# Mutating a minibinder against phosphoenolpyruvate--glycerone phosphotransferase

The target is phosphoenolpyruvate--glycerone phosphotransferase: MVGLLIVSHSRKAAEGIFELAVQMAGKDHRIVAVGGMEDGSIGTDAIRICQGIKEANDGDGVVILADLGSGILSSQVAIDLLEEDIEVVIADAPILEGAVGAAVQAAIGGTLKEVAEAAEEAKQLSKLM

The starting binder, and first template, is: RRRERAEREIERLLRRDPNPYFRAFYRSLRRGDIEAMRRVVRLAEENGSPHAPELARILRELE

A model of the two together, with the target as the first chain:
Amino acid sequence: MVGLLIVSHSRKAAEGIFELAVQMAGKDHRIVAVGGMEDGSIGTDAIRICQGIKEANDGDGVVILADLGSGILSSQVAIDLLEEDIEVVIADAPILEGAVGAAVQAAIGGTLKEVAEAAEEAKQLSKLM
Amino acid sequence: RRRERAEREIERLLRRDPNPYFRAFYRSLRRGDIEAMRRVVRLAEENGSPHAPELARILRELE
Repeated sequence: MVGLLIVSHSRKAAEGIFELAVQMAGKDHRIVAVGGMEDGSIGTDAIRICQGIKEANDGDGVVILADLGSGILSSQVAIDLLEEDIEVVIADAPILEGAVGAAVQAAIGGTLKEVAEAAEEAKQLSKLM
Repeated sequence: RRRERAEREIERLLRRDPNPYFRAFYRSLRRGDIEAMRRVVRLAEENGSPHAPELARILRELE
């Protein structure tokens, strides 16, 4: 199963998005949330993200969804720090809408590419009809 | 012919509610991946989604 890593500057934001993604994926999931600094302050931590990649990985790769700014940069640094041969994709997507879309695609057995594309489709979603 | 009708039905649903189950079902339909469509329906049912009955109906019309 493709792993999903939710990265936010806020621990509470990451955990809230995790809760919604798990609701979509059900109890059998490879979703991990990494939010904030180790001391609980606002920020992103590449070492914690690197650990999160390893936790989410089940042998089929990991898709990262991140909030703006250093969430993306810290995720890139975390990938560079990996010693394991894990395939990782950072999805260019809104973090919430991308995470729930990716969670469903992973739960139905999607490939790494398909899960990343499901997340990225969220860029085109309109919430107003 | 049946596929085109199913595509129009799911597209109508997506315009009203772009939820993740409708999106995954539509992607699977466009690829012609019936097994993926079945997996979406089962997932939605297992998770108690109110969207599951409509997806199951559309799938039955294709089968």

All structures and binding changes come from computational modelling of each variant, not from measurement.

## Trial 1: R16L/R23Y/V40L

Binder R16 (helix 1) grazes target M129, and V40 (helix 3) rests on target I108. R23 (helix 2) engages the target through a salt bridge to E121, a hydrogen bond to the A118 backbone and packing against L125. One would expect this variant to bind far more weakly than the template. Y23 keeps only the packing, while both leucines retain their predecessors' contacts. Losing arginine's polar bonds is a plausible cause, though it is not isolated.

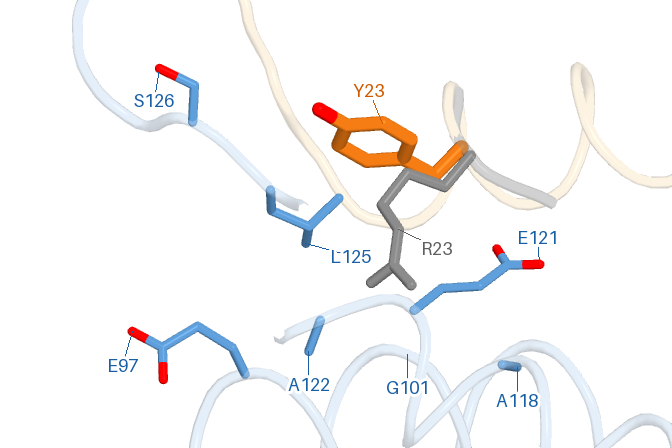
R23Y near target A118, E121 and L125, with the old side chain gray, the new one orange and target residues blue. In every panel, a dashed line is a polar contact in that particular model; a bond that most other predictions lack is treated as absent in the text.

## Trial 2: P18M/P20Y/R39V

Binder loop residue P18 skims target L125 and S126, while P20 (helix 2) nestles against target M24, V100 and V104. R39 (helix 3) lies on target I108 and hydrogen-bonds to its backbone. Upon mutation, the complex is predicted to form far less readily. No reliable pose emerges, but tyrosine may be too large for proline's hydrophobic seat.

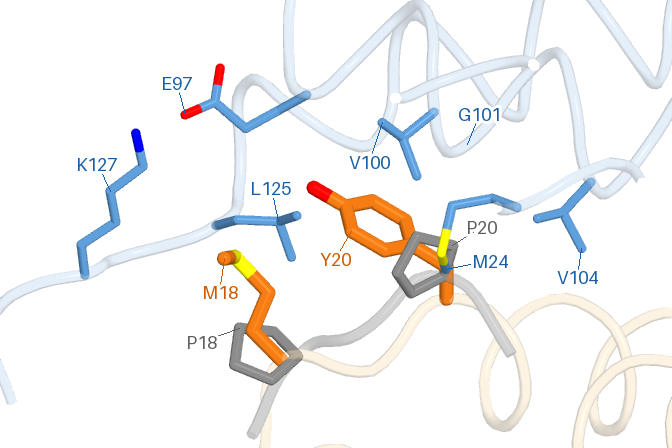
P20Y and P18M with target M24, V100, V104 and L125.

## Trial 3: R31M/A36L/L43V

Binder R31 (helix 2) forms a salt bridge with target E114. In helix 3, A36 just reaches target I108, and L43 covers target V104 and A107. Modelling places the variant far below the template. L36 and V43 both meet target I108, but V43 no longer reaches target V104 and M31 cannot form the salt bridge. These losses may outweigh the added packing.

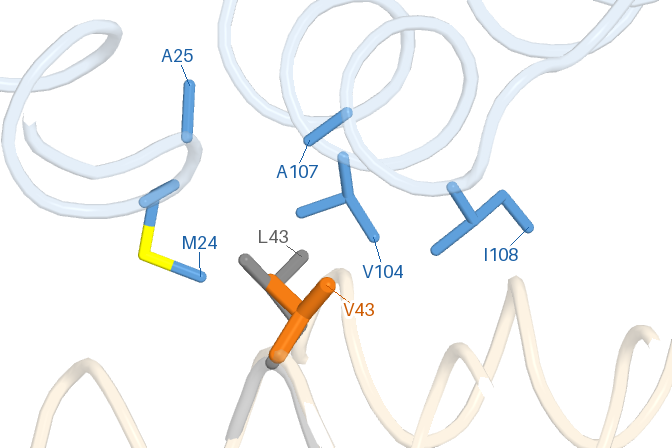
L43V with target V104, A107 and I108.

## Trial 4: L43V/N47I

Binder L43 spans target V104 and A107, and N47, a turn further along helix 3, hydrogen-bonds to the backbone of target M24. The predicted outcome is a large loss of affinity. V43 holds only target A107, and the I47 side chain cannot hydrogen-bond. A second loss involving L43V suggests that valine is too short here.

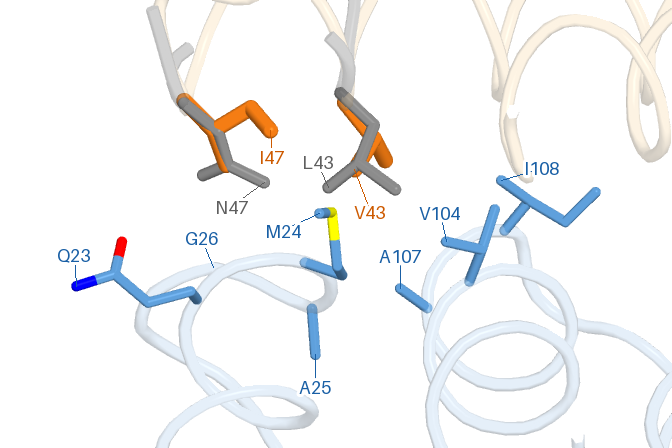
L43V and N47I with target M24, G26, V104 and A107.

## Trial 5: R15I/R23Y

Binder R15 (helix 1) only brushes target M129, whereas R23 engages target A118, E121 and L125. Computed binding is much weaker than the template's. I15 remains marginal, and Y23 again lacks the salt bridge and backbone hydrogen bond. Together with trial 1, this points to a need for arginine's charge and hydrogen-bond donors beside the target's glutamate.

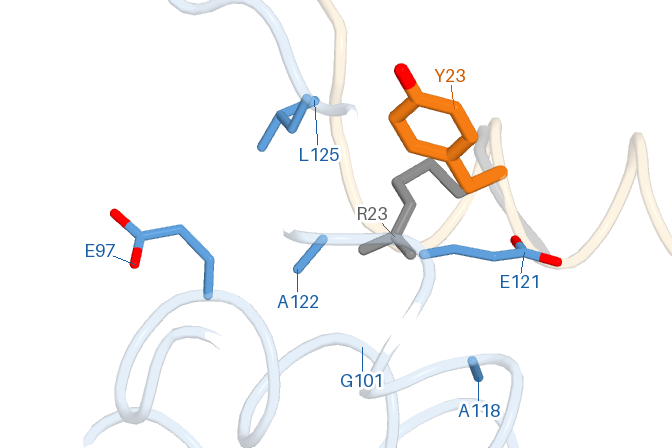
R23Y with target E97, A118, E121 and L125.

## Trial 6: R15A/A24R/N47V

Binder R15 grazes target M129, A24 (helix 2) scarcely reaches target V104, Q105 and I108, and N47 bonds to the target M24 backbone. Against the template, the variant likely ties on predicted binding. R24 adds packing, a hydrogen bond to target Q105 and a salt bridge to target E121. Binder positions 23, 27, 31 and 47 each lose a polar contact, so gains and losses may cancel.

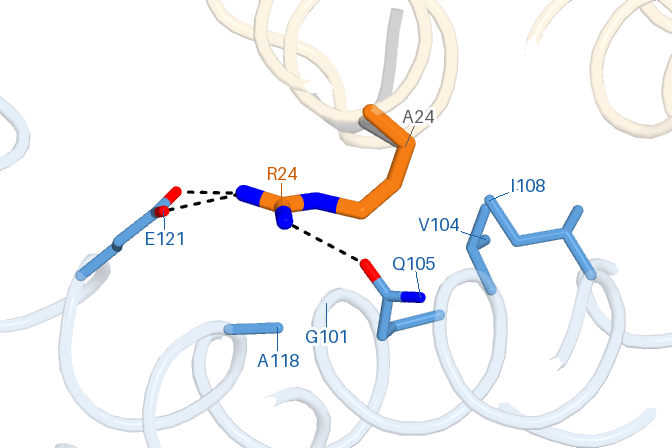
A24R with target V104, Q105, A118 and E121.

## Trial 7: R15K/S28D/L43S

Binder R15 and S28 (helix 2) lightly touch target M129 and I108, respectively, while L43 lies against target V104 and A107. One would expect far weaker binding than with the template. The binder cannot be placed with confidence. Serine removes hydrophobic surface and aspartate brings charge near an isoleucine, so either could be responsible.

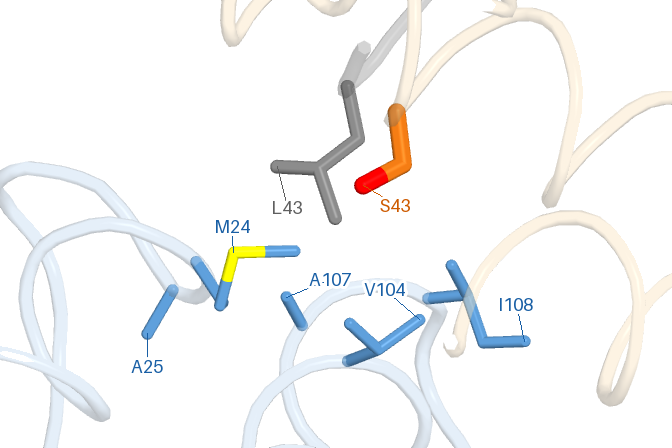
L43S with target V104, A107 and I108.

## Trial 8: R16Q/V40T/N47M

Binder R16 skims target M129, V40 rests on target I108, and N47 bonds to the target M24 backbone. With these mutations, the complex is predicted to form about as readily as before. Q16 loses contact and T40 loosens, but M47 settles on target G26 and L43 gains target A25. New packing may offset the lost hydrogen bond. The template stays unchanged.

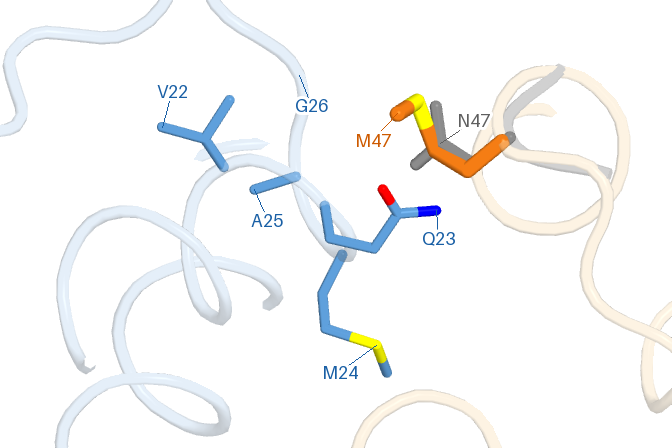
N47M with target M24, A25 and G26.

## Trial 9: D17K/R39F/N47Y

Binder loop residue D17 has no stable target contact, while R39 and N47 hydrogen-bond to the target backbone at I108 and M24. The prediction puts this variant far below the template. Both aromatic rings find packing, and Y47 bonds to target Q23, but the pose shifts and P20 leaves target V100 and V104. The bulky rings may gain their contacts by displacing helix 2.

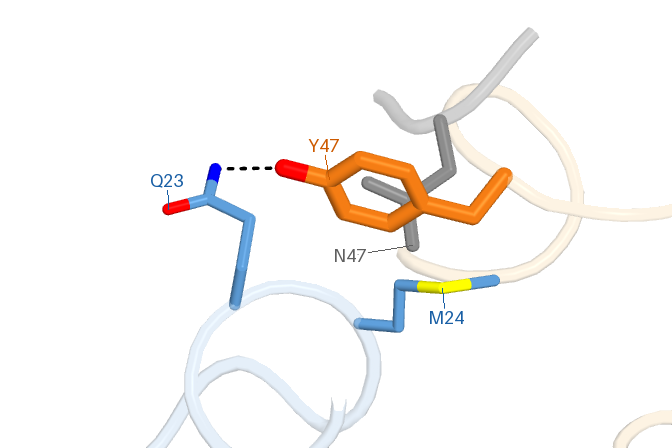
N47Y with target Q23 and M24, the old binder laid onto the new pose.

## Trial 10: F22A/I34R/V40I

Binder F22 (helix 2) and I34 (helix 3) make no lasting contact with the target, and V40 touches target I108. The predicted outcome is essentially no change in affinity. I40 preserves that packing, while A22 and R34 stay off the interface, which probably explains why such drastic substitutions are tolerated.

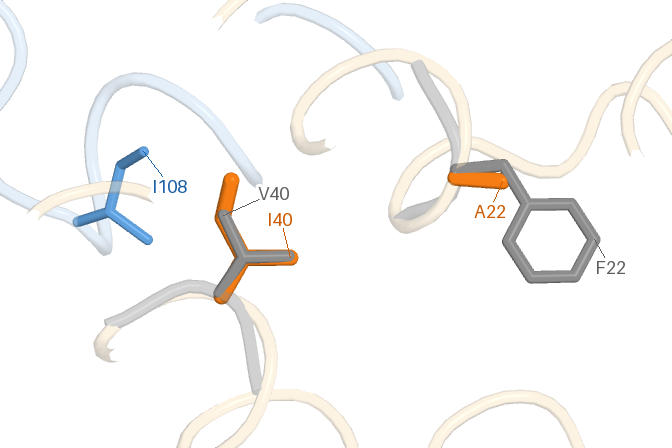
V40I and F22A with target I108.

## Trial 11: A24Y/R27N

In binder helix 2, A24 sits loosely by target V104, Q105 and I108, and R27 forms salt bridges with target E117 and E121. Computed binding is far weaker than the template's, with no dependable pose. Asparagine is short and neutral, so it cannot replace those bridges, and tyrosine may be too rigid and bulky at position 24. The two effects cannot be separated.

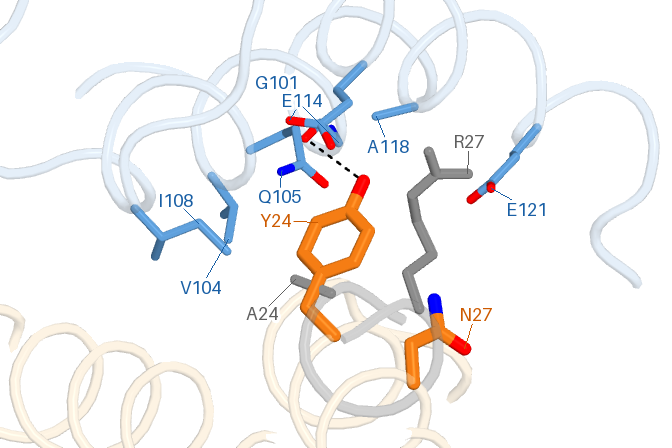
A24Y and R27N with target V104, Q105, I108 and E121.

## Trial 12: R31A/L43F

Binder R31 pairs with target E114, and L43 contacts target V104 and A107. Against the template, this variant likely loses heavily on predicted binding. Its placement is too uncertain to assign contacts. Alanine removes the charge that suits target E114, and phenylalanine may fit poorly in leucine's space.

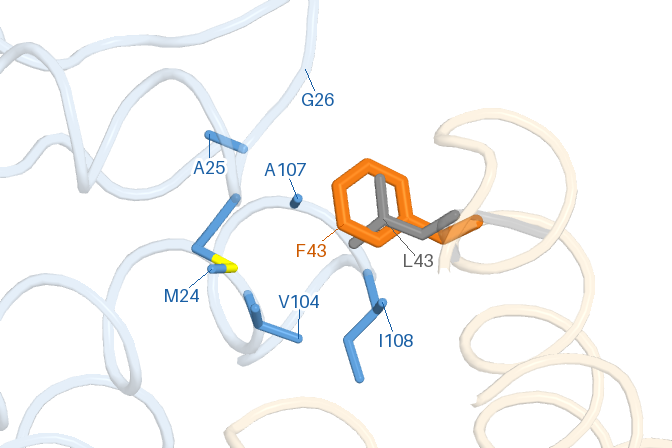
L43F with target A25, V104, A107 and I108.

## Trial 13: R15N/R39V

Binder R15 brushes target M129, and R39 lies along target I108 while bonding to its backbone. One would expect this variant to bind much more weakly than the template. N15 stays peripheral. V39 keeps the packing but not the hydrogen bond, and L43 loses target V104. Arginine's long reach to the backbone may help hold helix 3 in position.

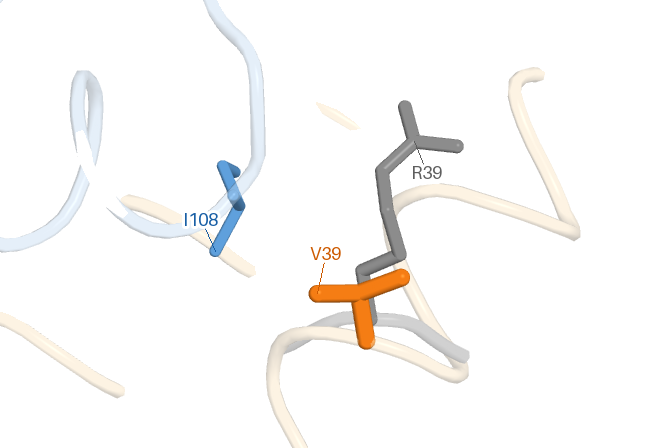
R39V with target I108.

## Trial 14: Y26R/R31K/N47M

Binder Y26 (helix 2) has no persistent target contact, R31 pairs with target E114, and N47 bonds to the target M24 backbone. Upon mutation, the complex is predicted to form more readily, and the variant becomes the template.

K31 keeps the salt bridge, R26 approaches target E121, and M47 lies on target G26. R23 and L43 add packing with target A122 and A25, respectively. Because N47M was part of a tie in trial 8, it cannot simply take the credit. Extra positive charge near the target's glutamates may contribute.

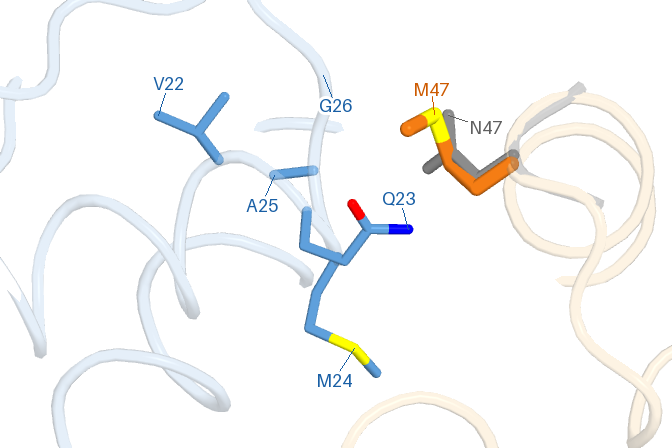
N47M with target Q23, M24, A25 and G26.

## Trial 15: A24V/I34L

In the new template, A24 makes only glancing contact with target V104, Q105 and I108, and I34 is off the interface. Modelling places the variant above the template, and both mutations are carried forward. V24 now packs against all three target residues, whereas L34 still has no stable contact. The likelier contributor is therefore valine, which seems to fill a gap left by alanine without displacing nearby polar contacts.

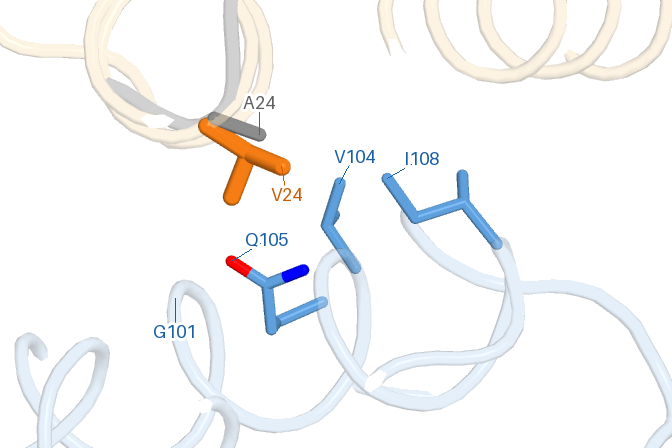
A24V with target G101, V104, Q105 and I108.

## Trial 16: E4R/V40T/E46K

Binder E4 (helix 1) and E46 (helix 3) lack consistent target contacts, and V40 rests on target I108. The predicted outcome is little or no change in affinity, and the template is retained. R4 stays off the interface, T40 loosens, K46 forms a salt bridge with target D28, and L43 picks up target I108. The new bridge may be worth little at the rim, or may offset poorer packing by threonine.

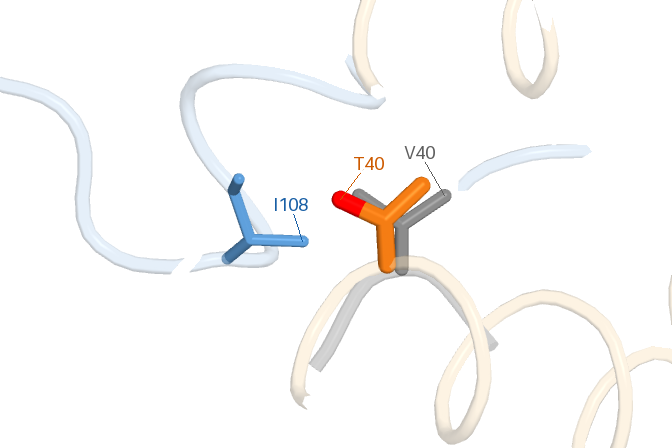
V40T with target I108.

## Trial 17: R16W/R27K/L43V

In this template, R16 lies against target M129 and L43 against target A25 and V104. R27 hydrogen-bonds to target Q105 and bridges target E117 and E121. Computed binding is weaker for the variant.

W16 keeps its packing, but V43 makes only faint contact. Of arginine's polar partners, K27 retains only target E117, and R23 and R26 also lose their bridges to target E121. Lysine's single amino group probably cannot sustain the guanidinium network, and valine again appears too short.

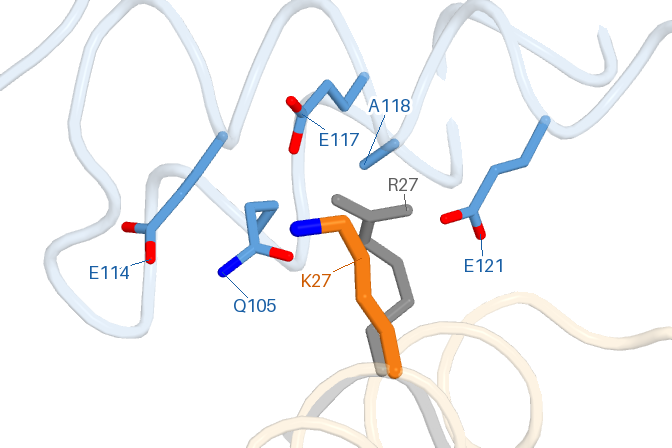
R27K with target Q105, E117, A118 and E121.

## Trial 18: Y21H/V40T/R42A

Binder Y21 (helix 2) lies against target M24 and V104 and hydrogen-bonds to the former's backbone. V40 touches target I108, while R42 (helix 3) has no regular target partner. Against the template, the variant likely loses on predicted binding. H21 keeps tyrosine's contacts, A42 makes none, and T40 loosens as it did in two earlier ties, so the contacts do not explain the loss.

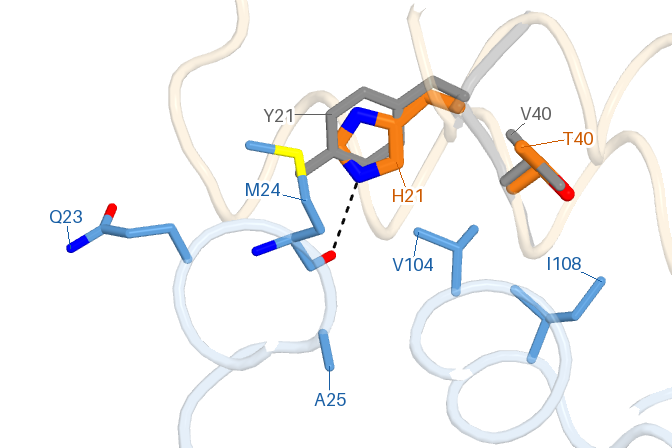
Y21H and V40T with target M24, V104 and I108.

## Y26R/R31K/N47M with A24V/I34L

The best design is the template from trial 15, which carries A24V/Y26R/R31K/I34L/N47M. It is predicted to bind far better than the starting binder, and its interface is modelled with confidence.

Its sequence is: RRRERAEREIERLLRRDPNPYFRVFRRSLRKGDLEAMRRVVRLAEEMGSPHAPELARILRELE

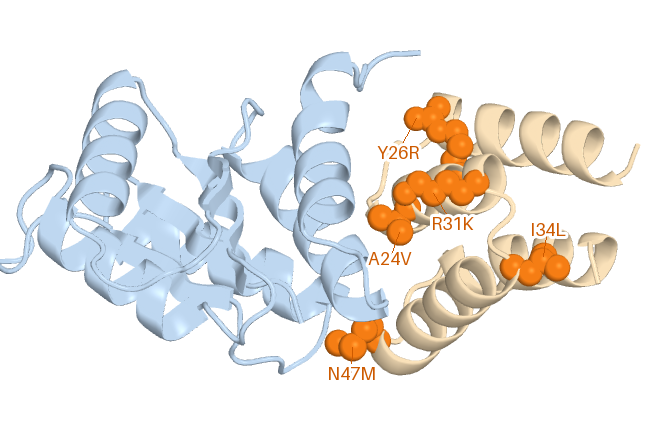
The final complex, with the target pale blue, the binder pale orange and side chains that differ from the start as orange spheres.

## What the target wants from a binder

The predictions favor an interface carried by binder helices 2 and 3. On the target's hydrophobic surface around M24, V100, V104 and I108, side-chain size appears to matter. The preferred binder set is compact P20, aromatic Y21, a modest hydrophobic residue such as valine at 24, valine or isoleucine at 40, and leucine at 43. Flexible M47 suits the target loop at G26, while R39 supplies a hydrogen bond to the target backbone at I108.

Opposite the target's acidic E114, E117 and E121, the predictions favor positive charge. This means arginine at binder positions 23 and 27, where one side chain makes several polar bonds, lysine or arginine at 31, and possibly a further arginine at 26. Positions 4, 22 and 34 appear tolerant.

The predictions disfavor variants that put aromatic rings at binder positions 20, 23, 24 or 39, remove the charge at 23, 27, 31 or 39, or replace L43 with valine, serine or phenylalanine. Since every mutation is tested alongside others, these preferences are inferences, best supported where a result recurs, as for R23, R39 and L43.